# Minibinder edits against a bacterial DUF6876 domain-containing protein

Target, a bacterial DUF6876 domain-containing protein: MTINREQLVQELETNLPHFTGTESYTNLRYPWLRSRFLLTDGTKYLAETANAFWLMDSIASHQTNHKVAAEPFQVWKLAVDEKRQAVLTCADGNETVLVHQEIPYTDFPLSEIALYAEQSDYLDGRVVMLTSEY

Starting minibinder: MITFRNMPYLDVVYALIDILADSGEREAKFLWQPLDDGDVVAVLLRRNDDGTYSVRVAAFDPETDDLDDVDFSDSELWRTYRRPR

All structures and binding effects described here were predicted by computation, and none was measured experimentally.

## 1. R47D

The edit R47D ranked better than the starting design and became the baseline. Binder position 47, in the second strand, made no stable contact with the target as either arginine or aspartate. Elsewhere, binder Tyr14 gained a hydrogen bond to the backbone of target Tyr105, and binder Pro34 and Leu35 settled against target Thr64. Binder Leu35 and Val57 lost contact with target Trp32, and binder Asp37 lost its salt bridge to target Arg34. The charge reversal presumably acted indirectly, by a route the contacts did not reveal.

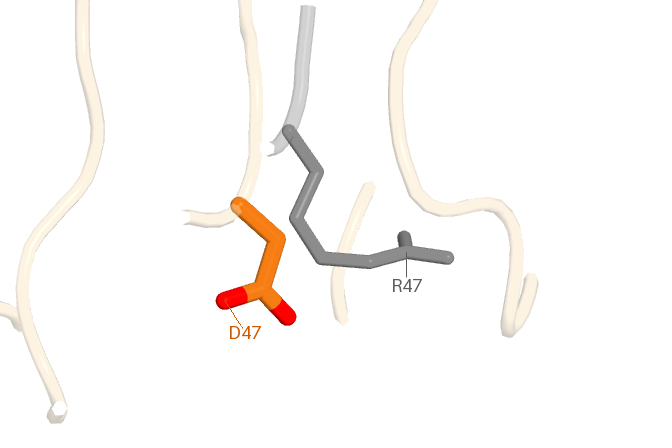
R47D, with no target residue near enough to draw; close-ups show the old side chain in gray, the new one in orange and target residues in blue. Dashes in these pictures mark polar contacts in a single prediction; only those that persist from model to model count as bonds in the text.

## 2. L35Q and E76S

Together, the loop edits L35Q and E76S were predicted to be advantageous, and both entered the baseline. Binder Gln35 kept the leucine's packing against target Thr64 and added a hydrogen bond to it. Binder Glu76 had lain against target Arg29 and formed a salt bridge with it, whereas the short, neutral serine made no persistent contact. Binder Asp37 also gained a hydrogen bond to target His66. The Arg29 salt bridge thus appeared dispensable, although neither edit could be credited alone.

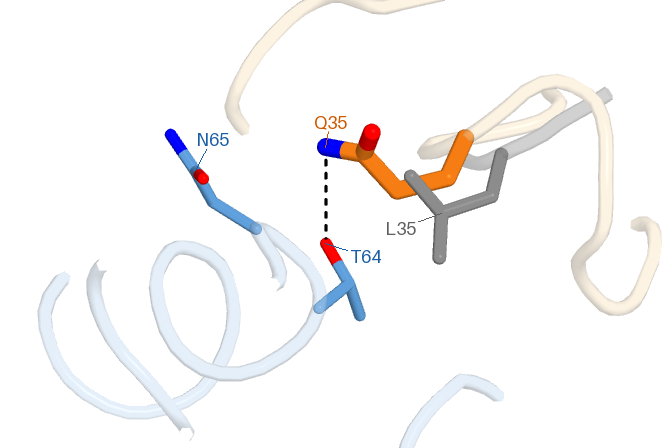
L35Q with target Thr64 and Asn65.

## 3. R79K

With R79K, the design was predicted to bind far more weakly, and the baseline was retained. Binder Arg79, in the fourth strand, had rested against Phe53 and formed a salt bridge with Asp57, both in a target helix. Lysine preserved both interactions and also packed against Asp57. However, binder Tyr9 lost its contact with target Trp32 and its backbone hydrogen bond to target Ser61, and the bond from binder Asp37 to target His66 disappeared. Positive charge alone seemed insufficient; arginine's broad, flat guanidinium group may hold the surrounding interface in a geometry that lysine cannot.

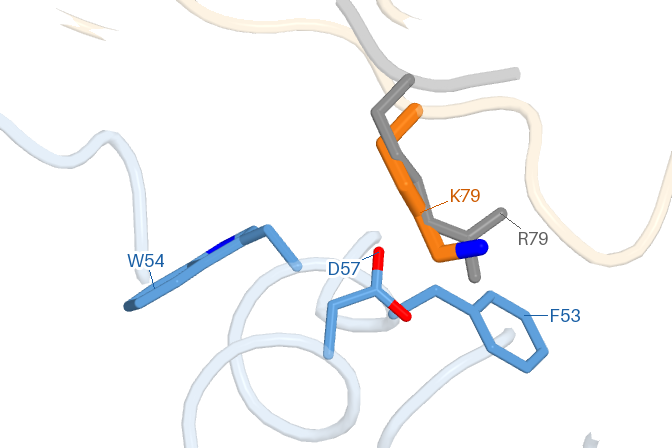
R79K with target Phe53, Trp54 and Asp57.

## 4. L10Y and Q35R

The pair L10Y and Q35R ranked far worse than the baseline and was discarded. Binder Leu10, in the first helix, had fitted against target Trp54, Ser58 and Ile103, while binder Gln35 had engaged target Thr64. The variant could not be placed reliably on the target, so its contacts could not be interpreted. Tyrosine may have been too bulky for the largely hydrophobic leucine site, but the long, charged arginine could also have been responsible.

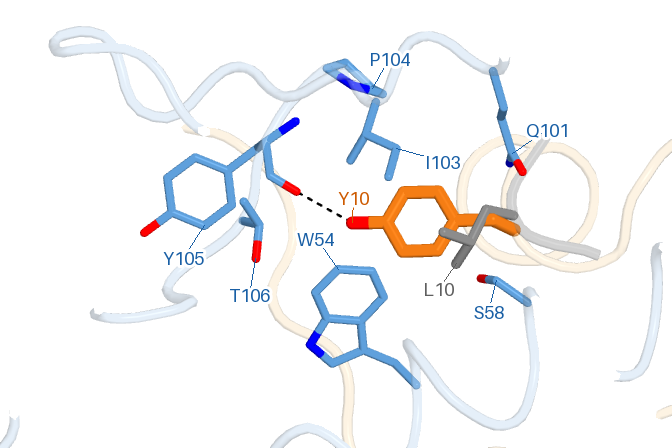
L10Y with target Trp54, Ser58, Gln101, Ile103, Pro104, Tyr105 and Thr106.

## 5. Y9W and R82F

Combining Y9W with R82F gave a much poorer predicted binder, and neither edit was kept. Binder Tyr9, in the first helix, had packed against target Trp32 and Asp57. Tryptophan retained the Asp57 contact and the backbone hydrogen bond to target Ser61, but lay against Ser61 in place of Trp32. In the fourth strand, binder Phe82 contacted target Tyr105, as the arginine had. A few packing contacts appeared elsewhere, while binder Asp37 lost its bond to target His66. The larger ring at position 9 may have fitted poorly, though the effects of the edits were not separated.

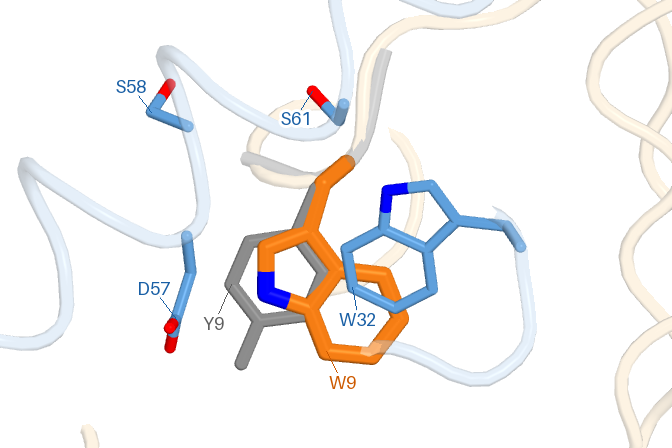
Y9W with target Trp32, Asp57, Ser58 and Ser61.

## 6. Q35M

Q35M ranked worse, leaving the baseline unchanged. Methionine still packed against target Thr64 but lacked the amide with which binder Gln35 had hydrogen-bonded to it. The nearby bond between binder Asp37 and target His66 was also lost. This binder loop faces polar target residues, and a long, nonpolar side chain may suit that setting less well.

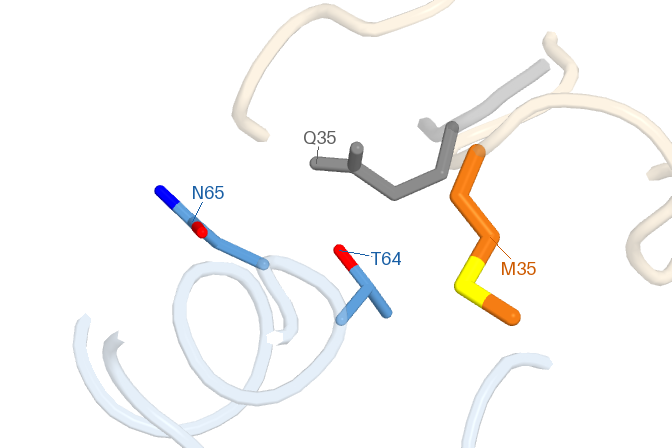
Q35M with target Thr64 and Asn65.

## 7. D11L and A59H

The edits D11L and A59H were jointly predicted to be highly damaging and were rejected. Binder Asp11, in the first helix, had hydrogen-bonded to Gln101 on a target strand; leucine could not, and only grazed target Glu102 and Pro104. Position 59, in the binder's third strand, made marginal contact with target Pro31 both before and after. Binder Gln35 gained contact with target Asn65, but binder Tyr9 lost its backbone bond to target Ser61, and binder Leu10 and Val41 lost packing against target Ser58 and Pro31, respectively. Removing a polar anchor may have loosened the helix, although a contribution from the larger histidine could not be excluded.

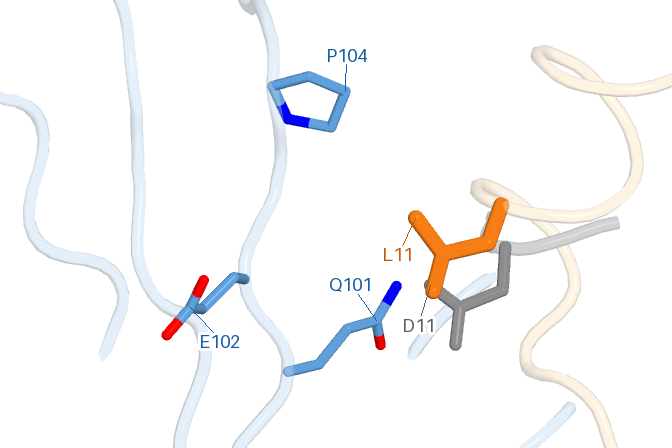
D11L with target Gln101, Glu102 and Pro104.

## 8. V41P

Predicted binding was much weaker with V41P, so the valine stayed. Binder Val41, in the second strand, had packed against Pro31 and Trp32 in a target loop, whereas proline only brushed them. Binder Tyr9 gained packing against target Ser61, and binder Asp37 lost its bond to target His66. Proline lacks a backbone amide hydrogen and fits poorly within strands, so it probably disturbed the sheet as well as reducing hydrophobic contact.

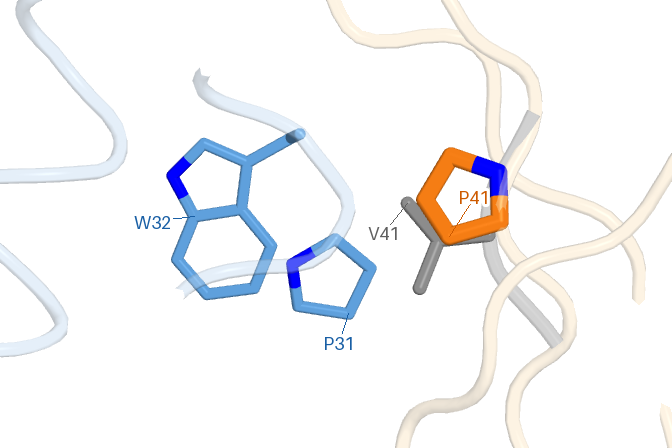
V41P with target Pro31 and Trp32.

## 9. D11E

The conservative edit D11E produced a poorer predicted binder and was not adopted. Glutamate kept the negative charge of binder Asp11 but lost the hydrogen bond to target Gln101, which it now scarcely reached. No other contact changed. Since leucine had also failed to make this bond, the site appeared to need both a polar group and the right side-chain length.

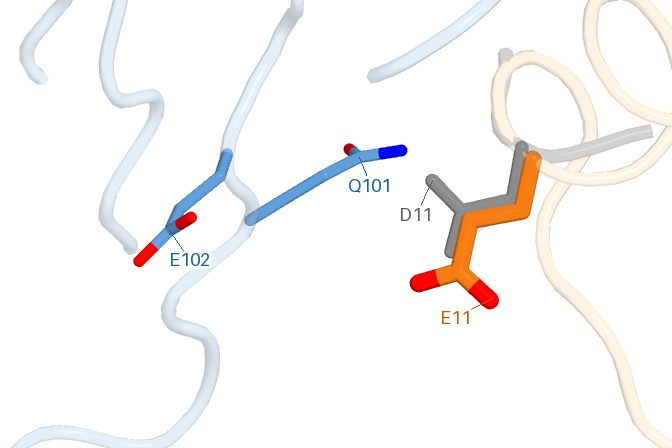
D11E with target Gln101 and Glu102.

## 10. Y14L and A58S

A design carrying Y14L and A58S ranked far below the baseline and was set aside. Binder Tyr14, in the first helix, had packed against target Pro104 and hydrogen-bonded to the backbone of target Tyr105. Leucine preserved only the packing. Binder position 58, in the third strand, remained at the fringe of target Pro31. Binder Arg79 and Tyr81 made new contacts with target Asp57, while binder Asp37 lost its bond to target His66. Loss of the tyrosine hydroxyl was a plausible cause, but it was not tested apart from A58S.

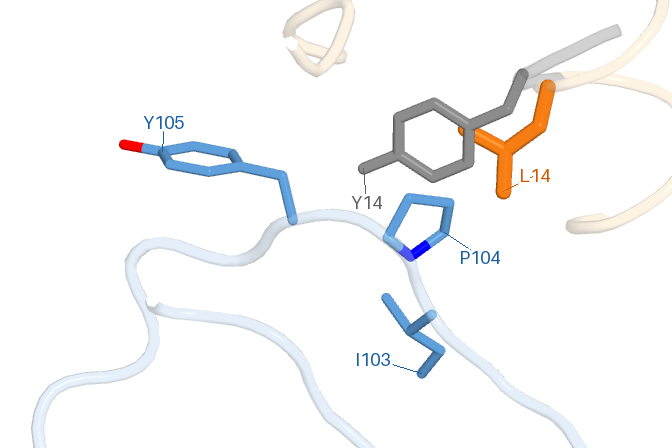
Y14L with target Ile103, Pro104 and Tyr105.

## 11. Y81E

Y81E was predicted to be strongly damaging, and the baseline stood. Binder Tyr81, in the fourth strand, had packed against target Trp54, as did the glutamate. Binder Arg82 gained contact with target Asp107, but binder Leu77 lost target Trp32 and binder Asp37 lost its bond to target His66. A carboxylate was probably a poor substitute for an aromatic ring beside tryptophan, particularly with the acidic target Asp57 nearby.

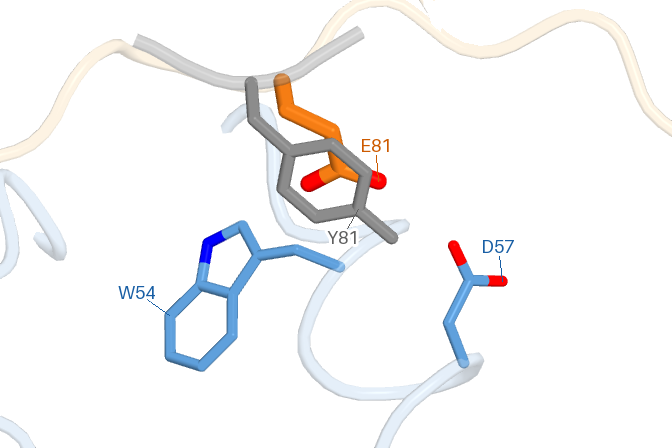
Y81E with target Trp54 and Asp57, the old binder laid onto the new pose.

## 12. Y9M

The Y9M variant ranked far worse and was dropped. Like binder Tyr9, methionine packed against target Trp32 and Asp57 and kept the backbone hydrogen bond to target Ser61. Binder Arg79 and Tyr81 gained contacts with target Asp57, and binder Arg82 formed a salt bridge with target Asp107; only the bond from binder Asp37 to target His66 was lost. These changes did not readily explain so large an effect. Tyrosine's rigid ring may fit this site more closely than either flexible methionine or bulkier tryptophan.

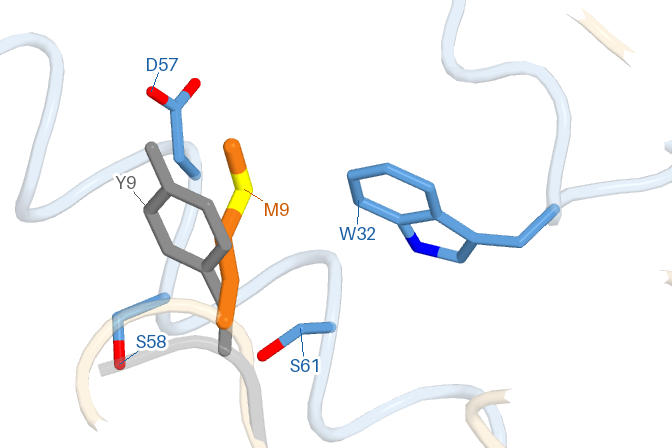
Y9M with target Trp32, Asp57, Ser58 and Ser61.

## 13. Q35T

With Q35T, the design was predicted to bind more tightly, and it became the new baseline. Binder Thr35 packed against target Thr64 without the hydrogen bond that glutamine had made, so that bond was evidently not essential. Methionine had also lacked it, yet ranked worse than glutamine. Threonine is short, branched and polar, and may have provided the packing with less flexibility while remaining compatible with the polar surroundings.

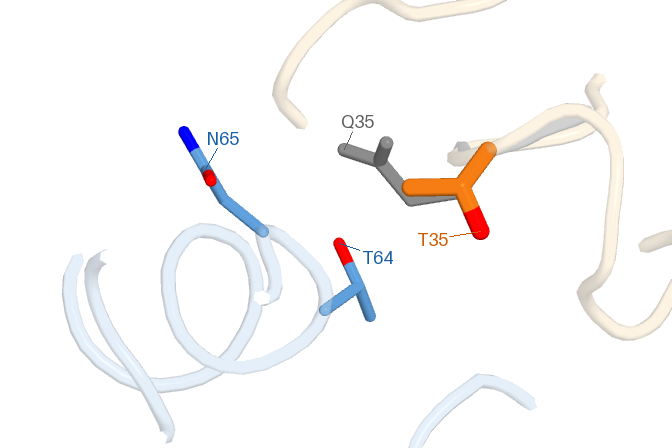
Q35T with target Thr64 and Asn65.

## 14. Y14D

Y14D yielded a far poorer predicted binder and was not carried forward. Aspartate made only slight contact with target Pro104 and lost the hydrogen bond from binder Tyr14 to the backbone of target Tyr105. Binder Arg82 gained a salt bridge with target Asp107 but left target Tyr105. Binder Pro84 lost contact with target Pro104, and binder Ser76 lost a hydrogen bond it made in the baseline to the backbone of target Arg29. Together with the leucine variant, this suggested that position 14 benefits from both a ring to cover the proline and a hydroxyl that reaches the backbone.

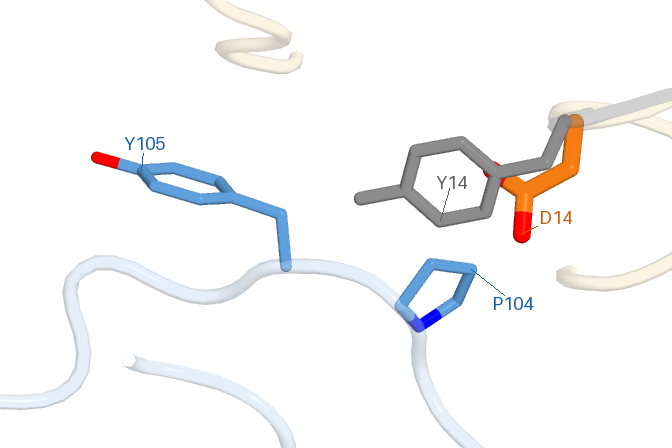
Y14D with target Pro104 and Tyr105.

## 15. D18R and T35Q

D18R combined with the reversion T35Q ranked worse, and the baseline was kept. Binder position 18, in the first helix, had no lasting target contact with either charge. The restored binder Gln35 packed against target Thr64, this time without a hydrogen bond, and binder Pro8 gained contact with target Gln101. The result agreed with the preference for threonine in trial 13, while the effect of D18R itself remained unresolved.

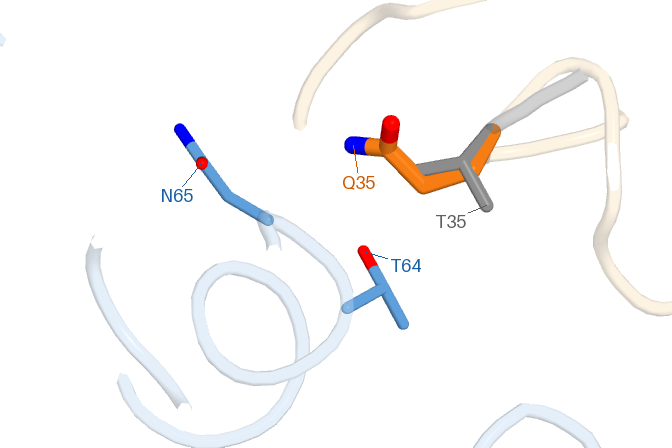
T35Q with target Thr64 and Asn65.

## 16. D39P

The edit D39P was predicted to weaken binding greatly and was rejected. Binder Asp39, in the loop before the second strand, had formed a salt bridge with target Arg34. Proline gave this up and packed against target Trp32 instead. The nonpolar contact apparently did not compensate for the lost charge pair, and proline may also have constrained the loop unfavorably.

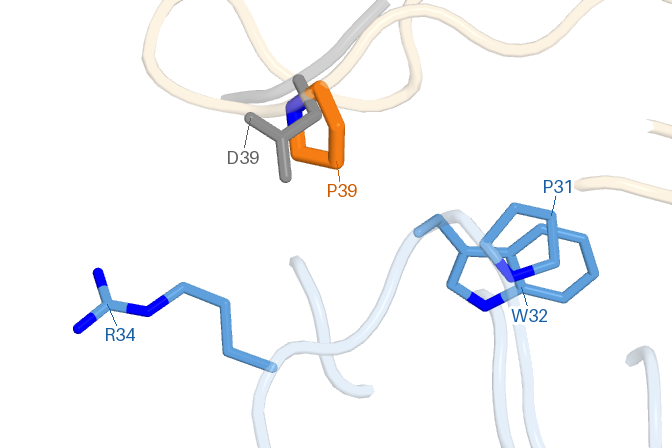
D39P with target Pro31, Trp32 and Arg34.

## Final design and target preferences

The best design came from trial 13 and carried L35T, R47D and E76S relative to the start. It ranked far better than the starting design, and its interface was predicted with confidence.

Final minibinder: MITFRNMPYLDVVYALIDILADSGEREAKFLWQPTDDGDVVAVLLRDNDDGTYSVRVAAFDPETDDLDDVDFSDSSLWRTYRRPR

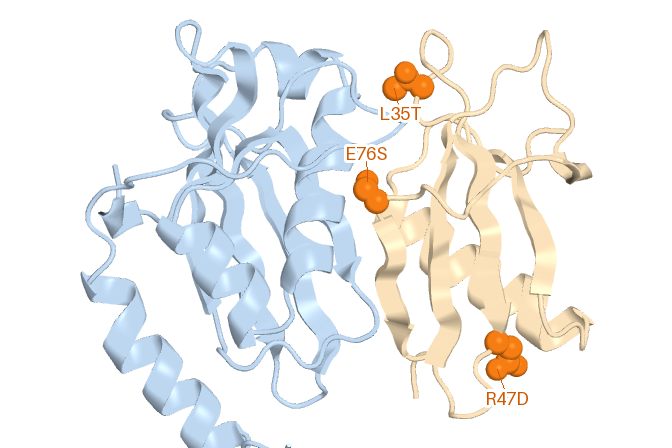
The final complex, with the target in pale blue, the binder in pale orange and side chains that differ from the start as orange spheres.

On the binder's first helix, the predictions favored Tyr9 against target Trp32 and Asp57, a short hydrogen-bonding Asp11 at target Gln101, and Tyr14 spanning target Pro104 and the Tyr105 backbone. Hydrophobic Leu10 was retained against target Trp54 and Ile103, although it was never varied alone.

On the binder's strands, they favored hydrophobic Val41 against target Pro31 and Trp32, arginine at position 79 for target Phe53 and Asp57, and aromatic Tyr81 against target Trp54. Aspartate was preferred to arginine at position 47, away from the interface. In the binder's loops, compact, polar Thr35 suited target Thr64, acidic Asp39 paired with target Arg34, and serine sufficed at position 76. Binder Asp37 was never edited, but its bond to target His66 vanished in many poorer variants, which suggested a sensitivity to overall fit.

The predictions disfavored proline at binder positions 39 and 41, acidic replacements for Tyr14 and Tyr81, and methionine at positions 9 and 35. Even the charge-preserving edits R79K and D11E were predicted to weaken binding, indicating that side-chain shape and reach mattered at these sites as well as charge.